Designing a minibinder against a DUF1826 domain-containing protein

The target was a DUF1826 domain-containing protein from Gammaproteobacteria: MPSSLPGRPLSPEPPRHLVGKDSRVTHHINEPEVNLTLWRRTPLEAVAREVARLQAADLPDIRCRTSPPTFDADMGALLTGQGLDPKIFGAWRADLRRLADLFFAFCAGREVTTRLETTDVDGCPRFHVDRTHLRLLCTYRGPGTEWLTDAQVDRDAQASGASNTHIIRFGEPSRLEPFWVGILKGDAYPGNAGRGLVHRSPPIAGSGQTRVLFCLDC

The starting binder had 70 residues: MKIELDEVRIIYKDGIEVIYSLDGILISDPEEDPTAIIVQTPKGKLVIPTKETKKVILYKGNKKLIIKLK

Co-folded model of the target and the binder:
Amino acid sequence: MPSSLPGRPLSPEPPRHLVGKDSRVTHHINEPEVNLTLWRRTPLEAVAREVARLQAADLPDIRCRTSPPTFDADMGALLTGQGLDPKIFGAWRADLRRLADLFFAFCAGREVTTRLETTDVDGCPRFHVDRTHLRLLCTYRGPGTEWLTDAQVDRDAQASGASNTHIIRFGEPSRLEPFWVGILKGDAYPGNAGRGLVHRSPPIAGSGQTRVLFCLDC
Amino acid sequence: MKIELDEVRIIYKDGIEVIYSLDGILISDPEEDPTAIIVQTPKGKLVIPTKETKKVILYKGNKKLIIKLK
């Protein structure tokens, strides 16, 4: 069901990436050709204050399955399991629920894995593609995920293990700023094999920053 | 001479951005018709109304052309 954006161009094909300040931009993620929907939302002050309390060692890369009825309990258990008091993080947990509800709607009953992570070390610094169907990313603090358009990426170089300088054909990577919500397609999405969004974790080691990341996969 | 491109980024006045990855040729002339930027693709024409658009960035490899509208 094609929906032209009001006051937008007439095009023979849907766009590849959509960026907007309204959460409804994410409703386009399951359209053919759309590889990323990016919701550029204003930071939530109460959430920002809560996540400012976190230290890099607080939430190691712990992954668990989750579902709509169990999500709140799963997030609470994740925090208490790491010695954190969930009552201190009420606004953050409410926002995590809001993003999860959005993502559950797109996964069509597929199993969802969640990851809630604090870190001050580099993750995967090479540009790569997820093997999943869909991924939601939100960085609540610190540098956000970097990504490339199709025109910017040499797919053969990426697949063959080449360095980032060879993977990037031109220009600078785009970046998810704090609180922005990206939903992206991986290679397992039907019709998207070899075409998933190319992205990486930002460099952070030695910067004095702590990155706080929420990730959902399906 | 027409300008070949492989990516079009449209920044609208309301802050929405749309990115097309396509094989295209810029065919519009603002002196002839200032109301639209038109890119010919193999599948048809991408027609970008200028009234609602803040900026259009056209890429061909390392080259880019920025069209600022107001």

The site centred on a target strand running from Arg16 to Gly20, with a proline-rich stretch before it and Thr149, Ala151 and Phe170 nearby. The binder's second strand paired with that strand through the backbones of binder Glu17 and Ile19, while its fifth lay against the proline-rich stretch. Every structure and binding outcome here was computed, not measured. Each mutant was made from the best design so far, which we will call the incumbent.

1. Against the incumbent, E17W with V18M and Y59L likely lost on binding. Binder Glu17 had formed a salt bridge with target Arg40, binder Val18 had rested on target Pro15 and Leu18, and binder Tyr59 had no lasting contact. The mutant could not be placed reliably. Larger side chains may have crowded the paired strands.

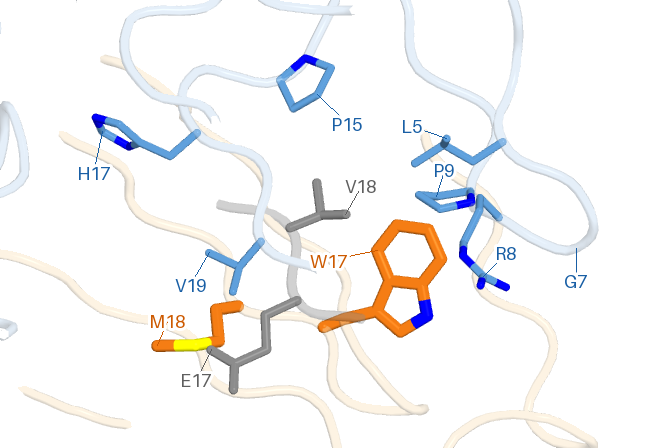
E17W and V18M are overlaid on the earlier pose, with old side chains gray, new ones orange, and target residues, including Pro15 and Val19, blue. These views use one predicted model apiece and draw its polar contacts as dashes; the discussion ignores those that don't recur across predictions.

2. I19V, K43D and Y59N in the binder were expected to lower affinity for the target. Binder Ile19 had lain against target His17, and binder Lys43 against target Pro12 and Glu13. No dependable pose emerged. Valine offers less packing surface, and aspartate might repel target Glu13, but those effects were not separated.

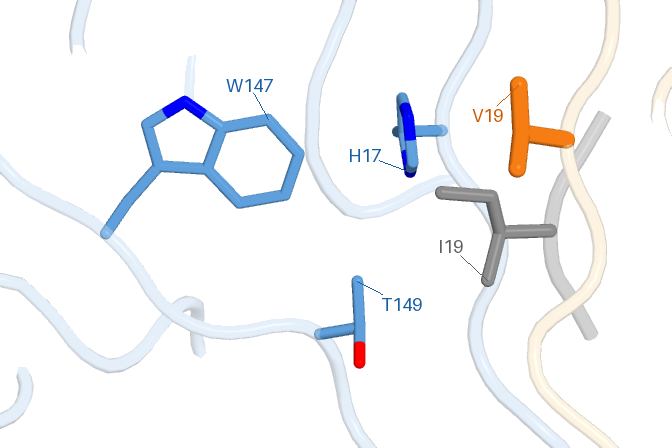
I19V is shown with target His17, Trp147 and Thr149.

3. E7Y, E17Y and V18D together were predicted to be unfavorable for binding. They removed the binder glutamates that had hydrogen-bonded to target Thr149 and paired with target Arg40, and put a charge where valine had met target Pro15 and Leu18. Burying a charge is costly, though with the pose uncertain, that explanation remained an inference.

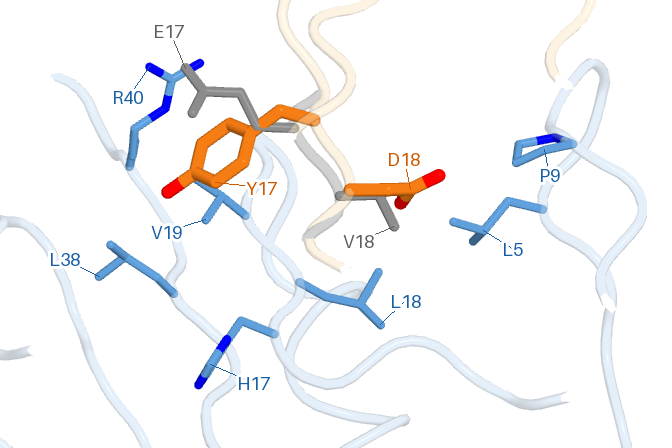
E17Y and V18D are overlaid on the earlier pose near target Leu18, Val19 and Arg40.

4. According to the prediction, the Y12I, E17L and K43D mutant bound worse than the incumbent. Binder Tyr12 had leaned on target Arg8, and the other swaps removed the charge facing target Arg40 and again set an acid near target Glu13. Without a trustworthy new pose, the cause stayed open.

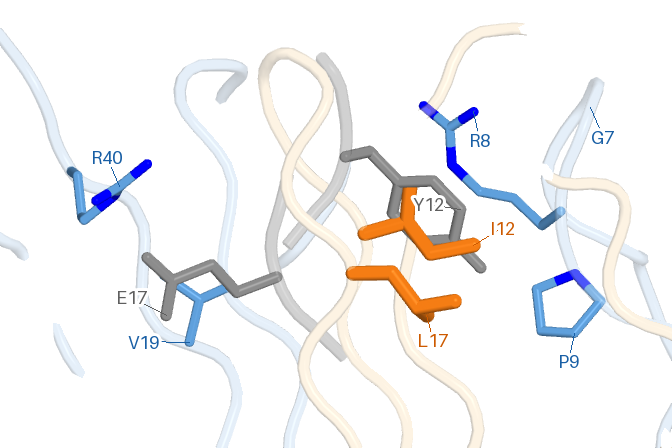
E17L and Y12I are overlaid on the earlier pose near target Arg8, Val19 and Arg40.

5. Modelled binding after V47R, E52S and N62D was on par with that of the incumbent, which stayed. Binder residue 47 lost its backbone hydrogen bond to target Leu10, and residue 52 its salt bridge to target Arg8. Binder Asp62 still met target Phe170, and binder Ile16 gained contact with target Arg8. The lost bonds were apparently dispensable or compensated for.

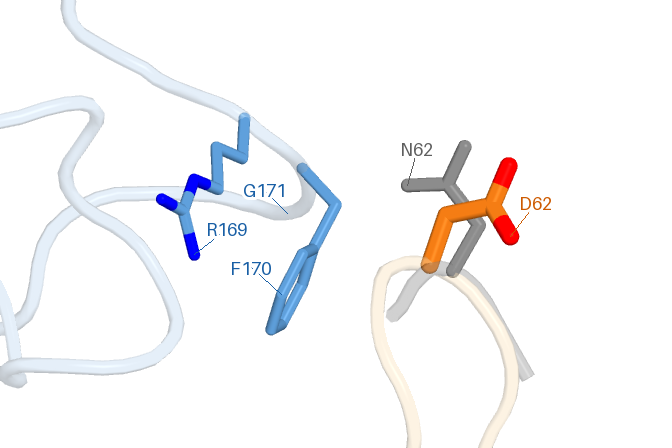
N62D is shown with target Arg169, Phe170 and Gly171.

6. The L46D swap compromised predicted affinity for the target. Leu46, on the binder's fifth strand, had nestled against target Pro9 and Ser11, and with aspartate the binder found no convincing position. A short, charged side chain was probably a poor partner for the nonpolar proline ring.

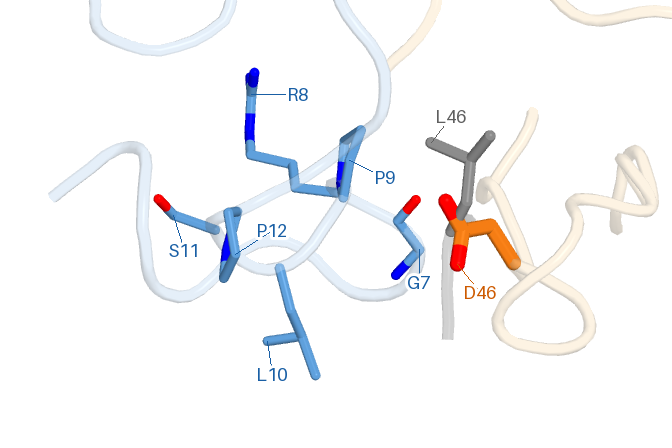
L46D is shown with target Pro9, Leu10 and Ser11.

7. Against the incumbent, V18E likely lost on binding. Here an acid at binder position 18 was tested alone, and it left the pose unresolved. Valine had sat against target Pro15 and Leu18, whose hydrocarbon side chains presumably could not repay a glutamate for giving up its water.

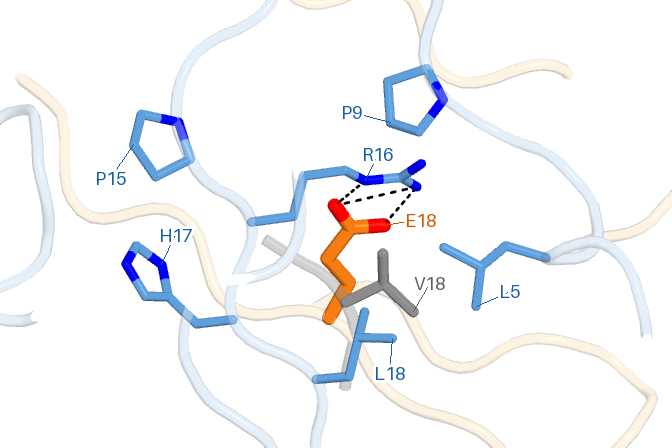
V18E is shown with target Pro15, Arg16 and Leu18.

8. E17M in the binder was expected to raise affinity greatly, and this mutant became the incumbent. Methionine kept the backbone hydrogen bond and packing with target Val19 but gave up the salt bridge to target Arg40. Along the same strand, binder Ser21 gained packing and a hydrogen bond to the backbone of target Ala151. A flexible, nonpolar side chain may have helped the strand settle in this particular sequence.

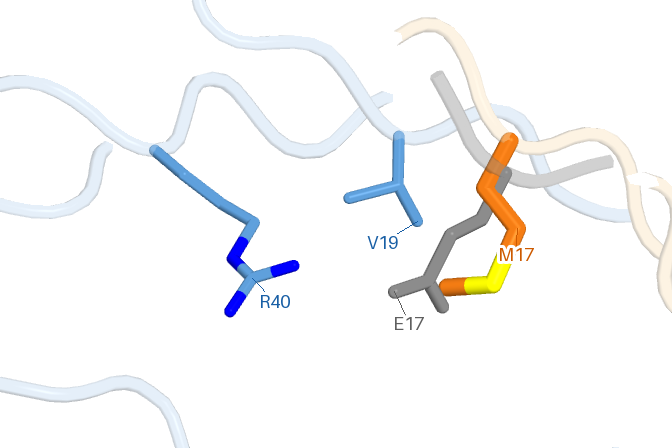
E17M is shown with target Val19 and Arg40.

9. Y20M, L46Y and G61Y were jointly predicted to be favorable for binding, and all were carried forward. The pose shifted. Binder residue 20 left target Ser11, Pro14 and Pro15 to lie against target Arg16, to which binder Tyr46 now hydrogen-bonded. Binder Tyr61 packed against target Phe170, which glycine had only grazed, and binder Ile16 reached target Leu18 and Val25. These gains apparently outweighed losses that included binder Asp14's salt bridge to target Arg8 and binder Ile19's backbone bond to target Arg16.

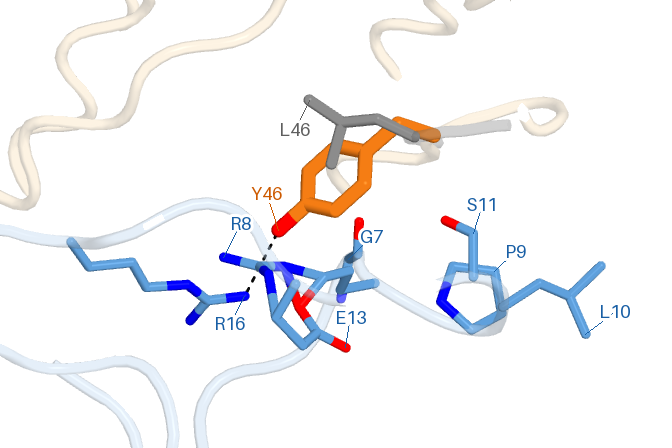
L46Y is shown with target Pro9, Ser11 and Arg16.

10. According to the prediction, the E7M, M17E and D23N mutant bound about as well as the incumbent, and it was not kept. Binder Met7 preserved packing but lost the hydrogen bond to target Thr149, while binder Asn23 made no stable contact. Binder Glu17 traded packing on target Val19 for the salt bridge to Arg40. Binder Ile16 lost its packing, and binder Ser21 gained hydrogen bonds to target Asp150 and Ala151. So methionine's earlier advantage at position 17 seemed to depend on its surroundings.

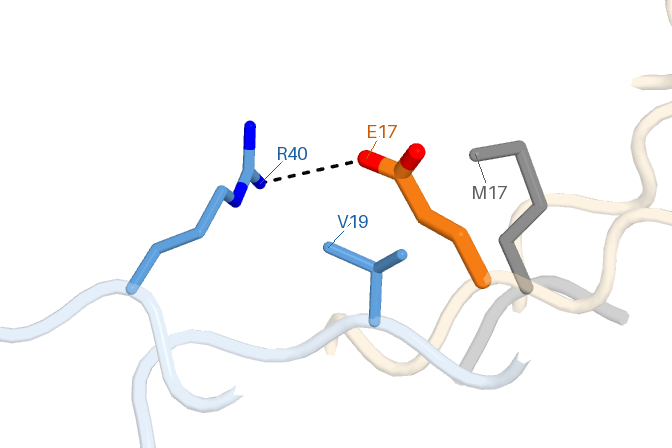
M17E is shown with target Val19 and Arg40.

11. Computed binding after D14Y, M17F and I19Q was far worse than that of the incumbent. Binder Asp14 had no regular partner by then, but binder Met17 and Ile19 held the strand pairing with target Val19 and His17. No reliable complex emerged. A rigid ring and a polar amide may have disturbed the packing around those backbone bonds.

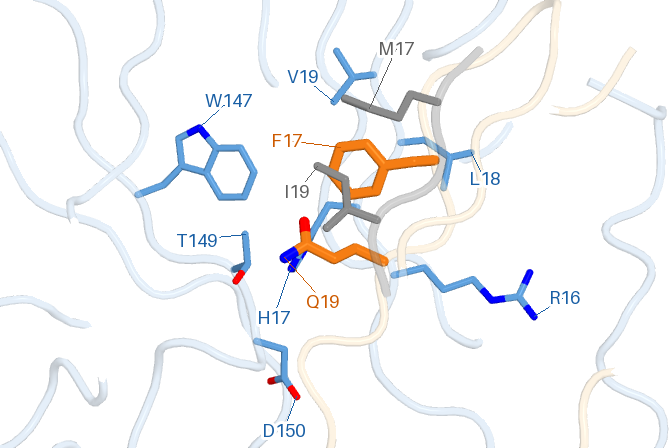
I19Q and M17F are overlaid on the earlier pose near target His17, Val19 and Thr149.

12. The I16V swap was predicted to spare affinity, and the incumbent stayed. Binder Ile16 had pressed against target Leu18 and Val25, whereas valine, one carbon smaller, only brushed them. Close packing there seemed to contribute little.

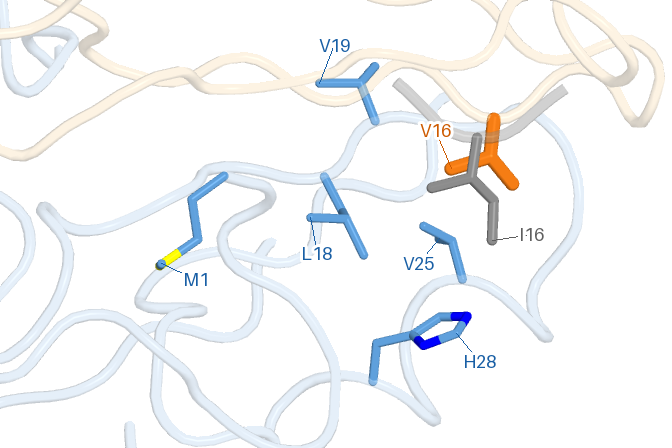
I16V is shown with target Leu18, Val19 and Val25.

13. Against the incumbent, D14I with V18W and V47S likely lost heavily on binding. Binder Asp14 and Val47 had made little contact, whereas binder Val18 had fitted against target Arg16 and Leu18. Tryptophan's bulk was therefore a plausible culprit, but the swaps came together and the mutant's position was uncertain.

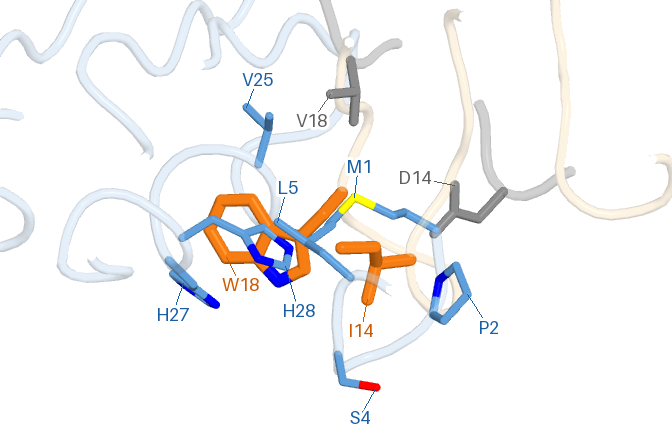
V18W and D14I are overlaid on the earlier pose near target Met1, Leu5, Val25 and His28.

14. D14I, K43S and Y46D in the binder were expected to lower affinity sharply. Of the replaced residues, only binder Tyr46 had a firm contact, its hydrogen bond to target Arg16. We might expect aspartate to suit an arginine, yet no credible pose appeared. Perhaps it lacked tyrosine's reach.

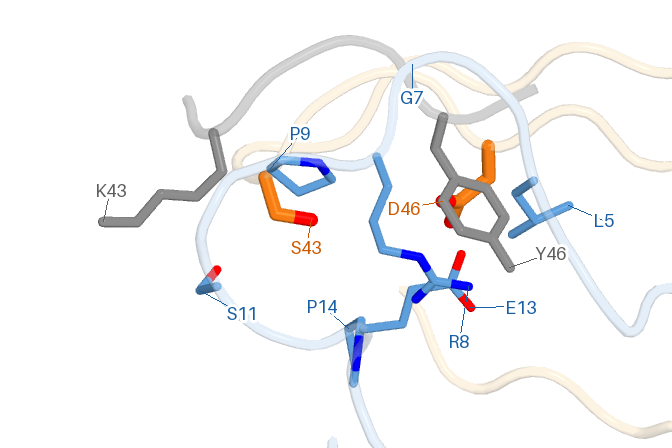
Y46D and K43S are shown with target Pro9, Ser11 and Glu13.

15. Y12V was predicted to be strongly unfavorable for binding. Neither tyrosine nor valine at this position on the binder's first strand touched the target consistently, yet the binder adopted a different pose. The contacts did not explain the result. The ring may have supported the binder's own structure.

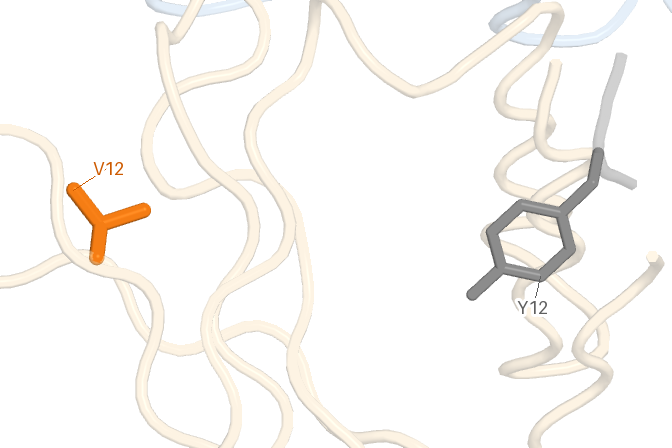
Y12V is shown with the old binder laid onto the new pose and no target residue near enough to draw.

16. According to the prediction, the D6N, V18L and S21P mutant bound better than the incumbent, and it took over. Binder Asn6 stayed against target Phe170, and the new leucine kept valine's partners, target Arg16 and Leu18. Binder Pro21 retained target Asp150 and Ala151 and added Pro14, while binder Asn62 let go of target Phe170. Fuller nonpolar packing and a stiffer strand end may have helped, but no swap could be credited alone.

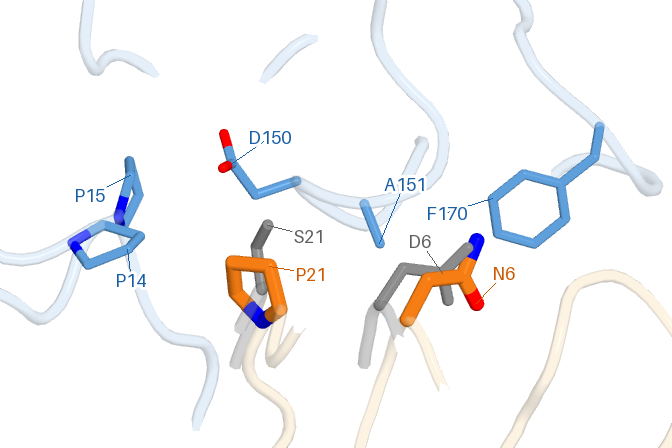
S21P and D6N are shown with target Pro14, Asp150, Ala151 and Phe170.

17. Modelled binding after N6D, Y46L and Y61G, all returns to starting residues, was worse than that of the incumbent. Binder Asp6 gained a salt bridge to target Arg169, and binder Asn62 a hydrogen bond to the backbone of target Gly171. However, binder Leu46 lost the bond to target Arg16, and binder Gly61 scarcely reached target Phe170. The tyrosines together were probably worth more than the new polar contacts.

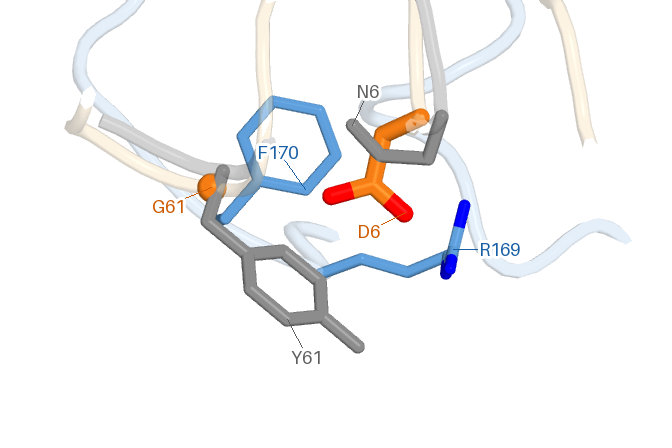
N6D and Y61G are shown with target Arg169 and Phe170.

18. The G15Y, Y46W and P49Q swaps severely compromised predicted affinity. Binder Gly15 had skimmed target Val19 and Gly20, binder Pro49 had skimmed target Pro6, and binder Tyr46 had bonded to target Arg16. The mutant had no well-defined pose. Added bulk at position 15 or loss of the hydroxyl at 46 could have been responsible.

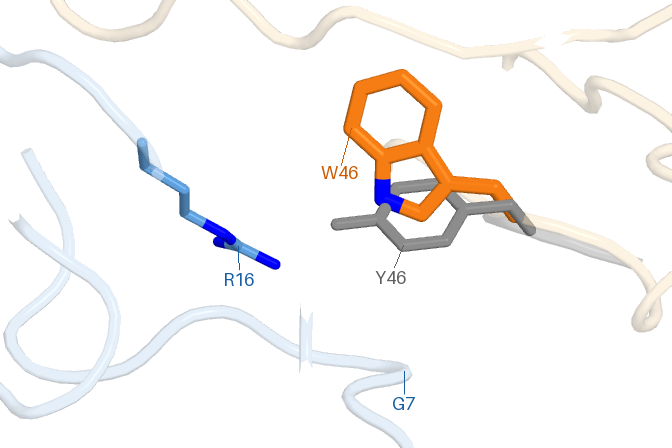
Y46W is overlaid on the earlier pose near target Gly7 and Arg16.

The best design overall was mutant 16: MKIELNEVRIIYKDGIMLIMPLDGILISDPEEDPTAIIVQTPKGKYVIPTKETKKVILYKYNKKLIIKLK

It carried D6N, E17M, V18L, Y20M, S21P, L46Y and G61Y, and was predicted to bind far better than the start, with a confidently modelled interface.

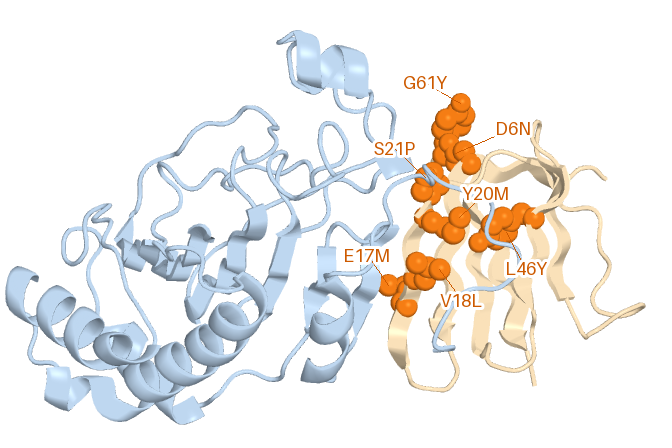
The final complex shows the target in pale blue and the binder in pale orange, with side chains that differ from the start as orange spheres.

So what did this target want? The predictions favored a binder strand paired with target Val19 and His17 through the backbones of positions 17 and 19, and lined with medium-sized nonpolar side chains: isoleucine or valine at 16, methionine at 17, leucine or valine at 18, isoleucine at 19, methionine at 20 and proline at 21. Glutamate at 17 was tolerated in one combination. Around that strand, they favored binder Tyr46 bonding to target Arg16 and binder Tyr61 lying against target Phe170. They also favored keeping binder Tyr12, which in the final model rested on target Met1 and Pro2.

The predictions argued most directly against an acid at binder position 18 or 46, and against valine at 12. Aromatic side chains at 17 or 18 appeared only in losing mutants, though always alongside other swaps. Overall, the predictions favored strand pairing and well-fitted packing over the preservation of salt bridges.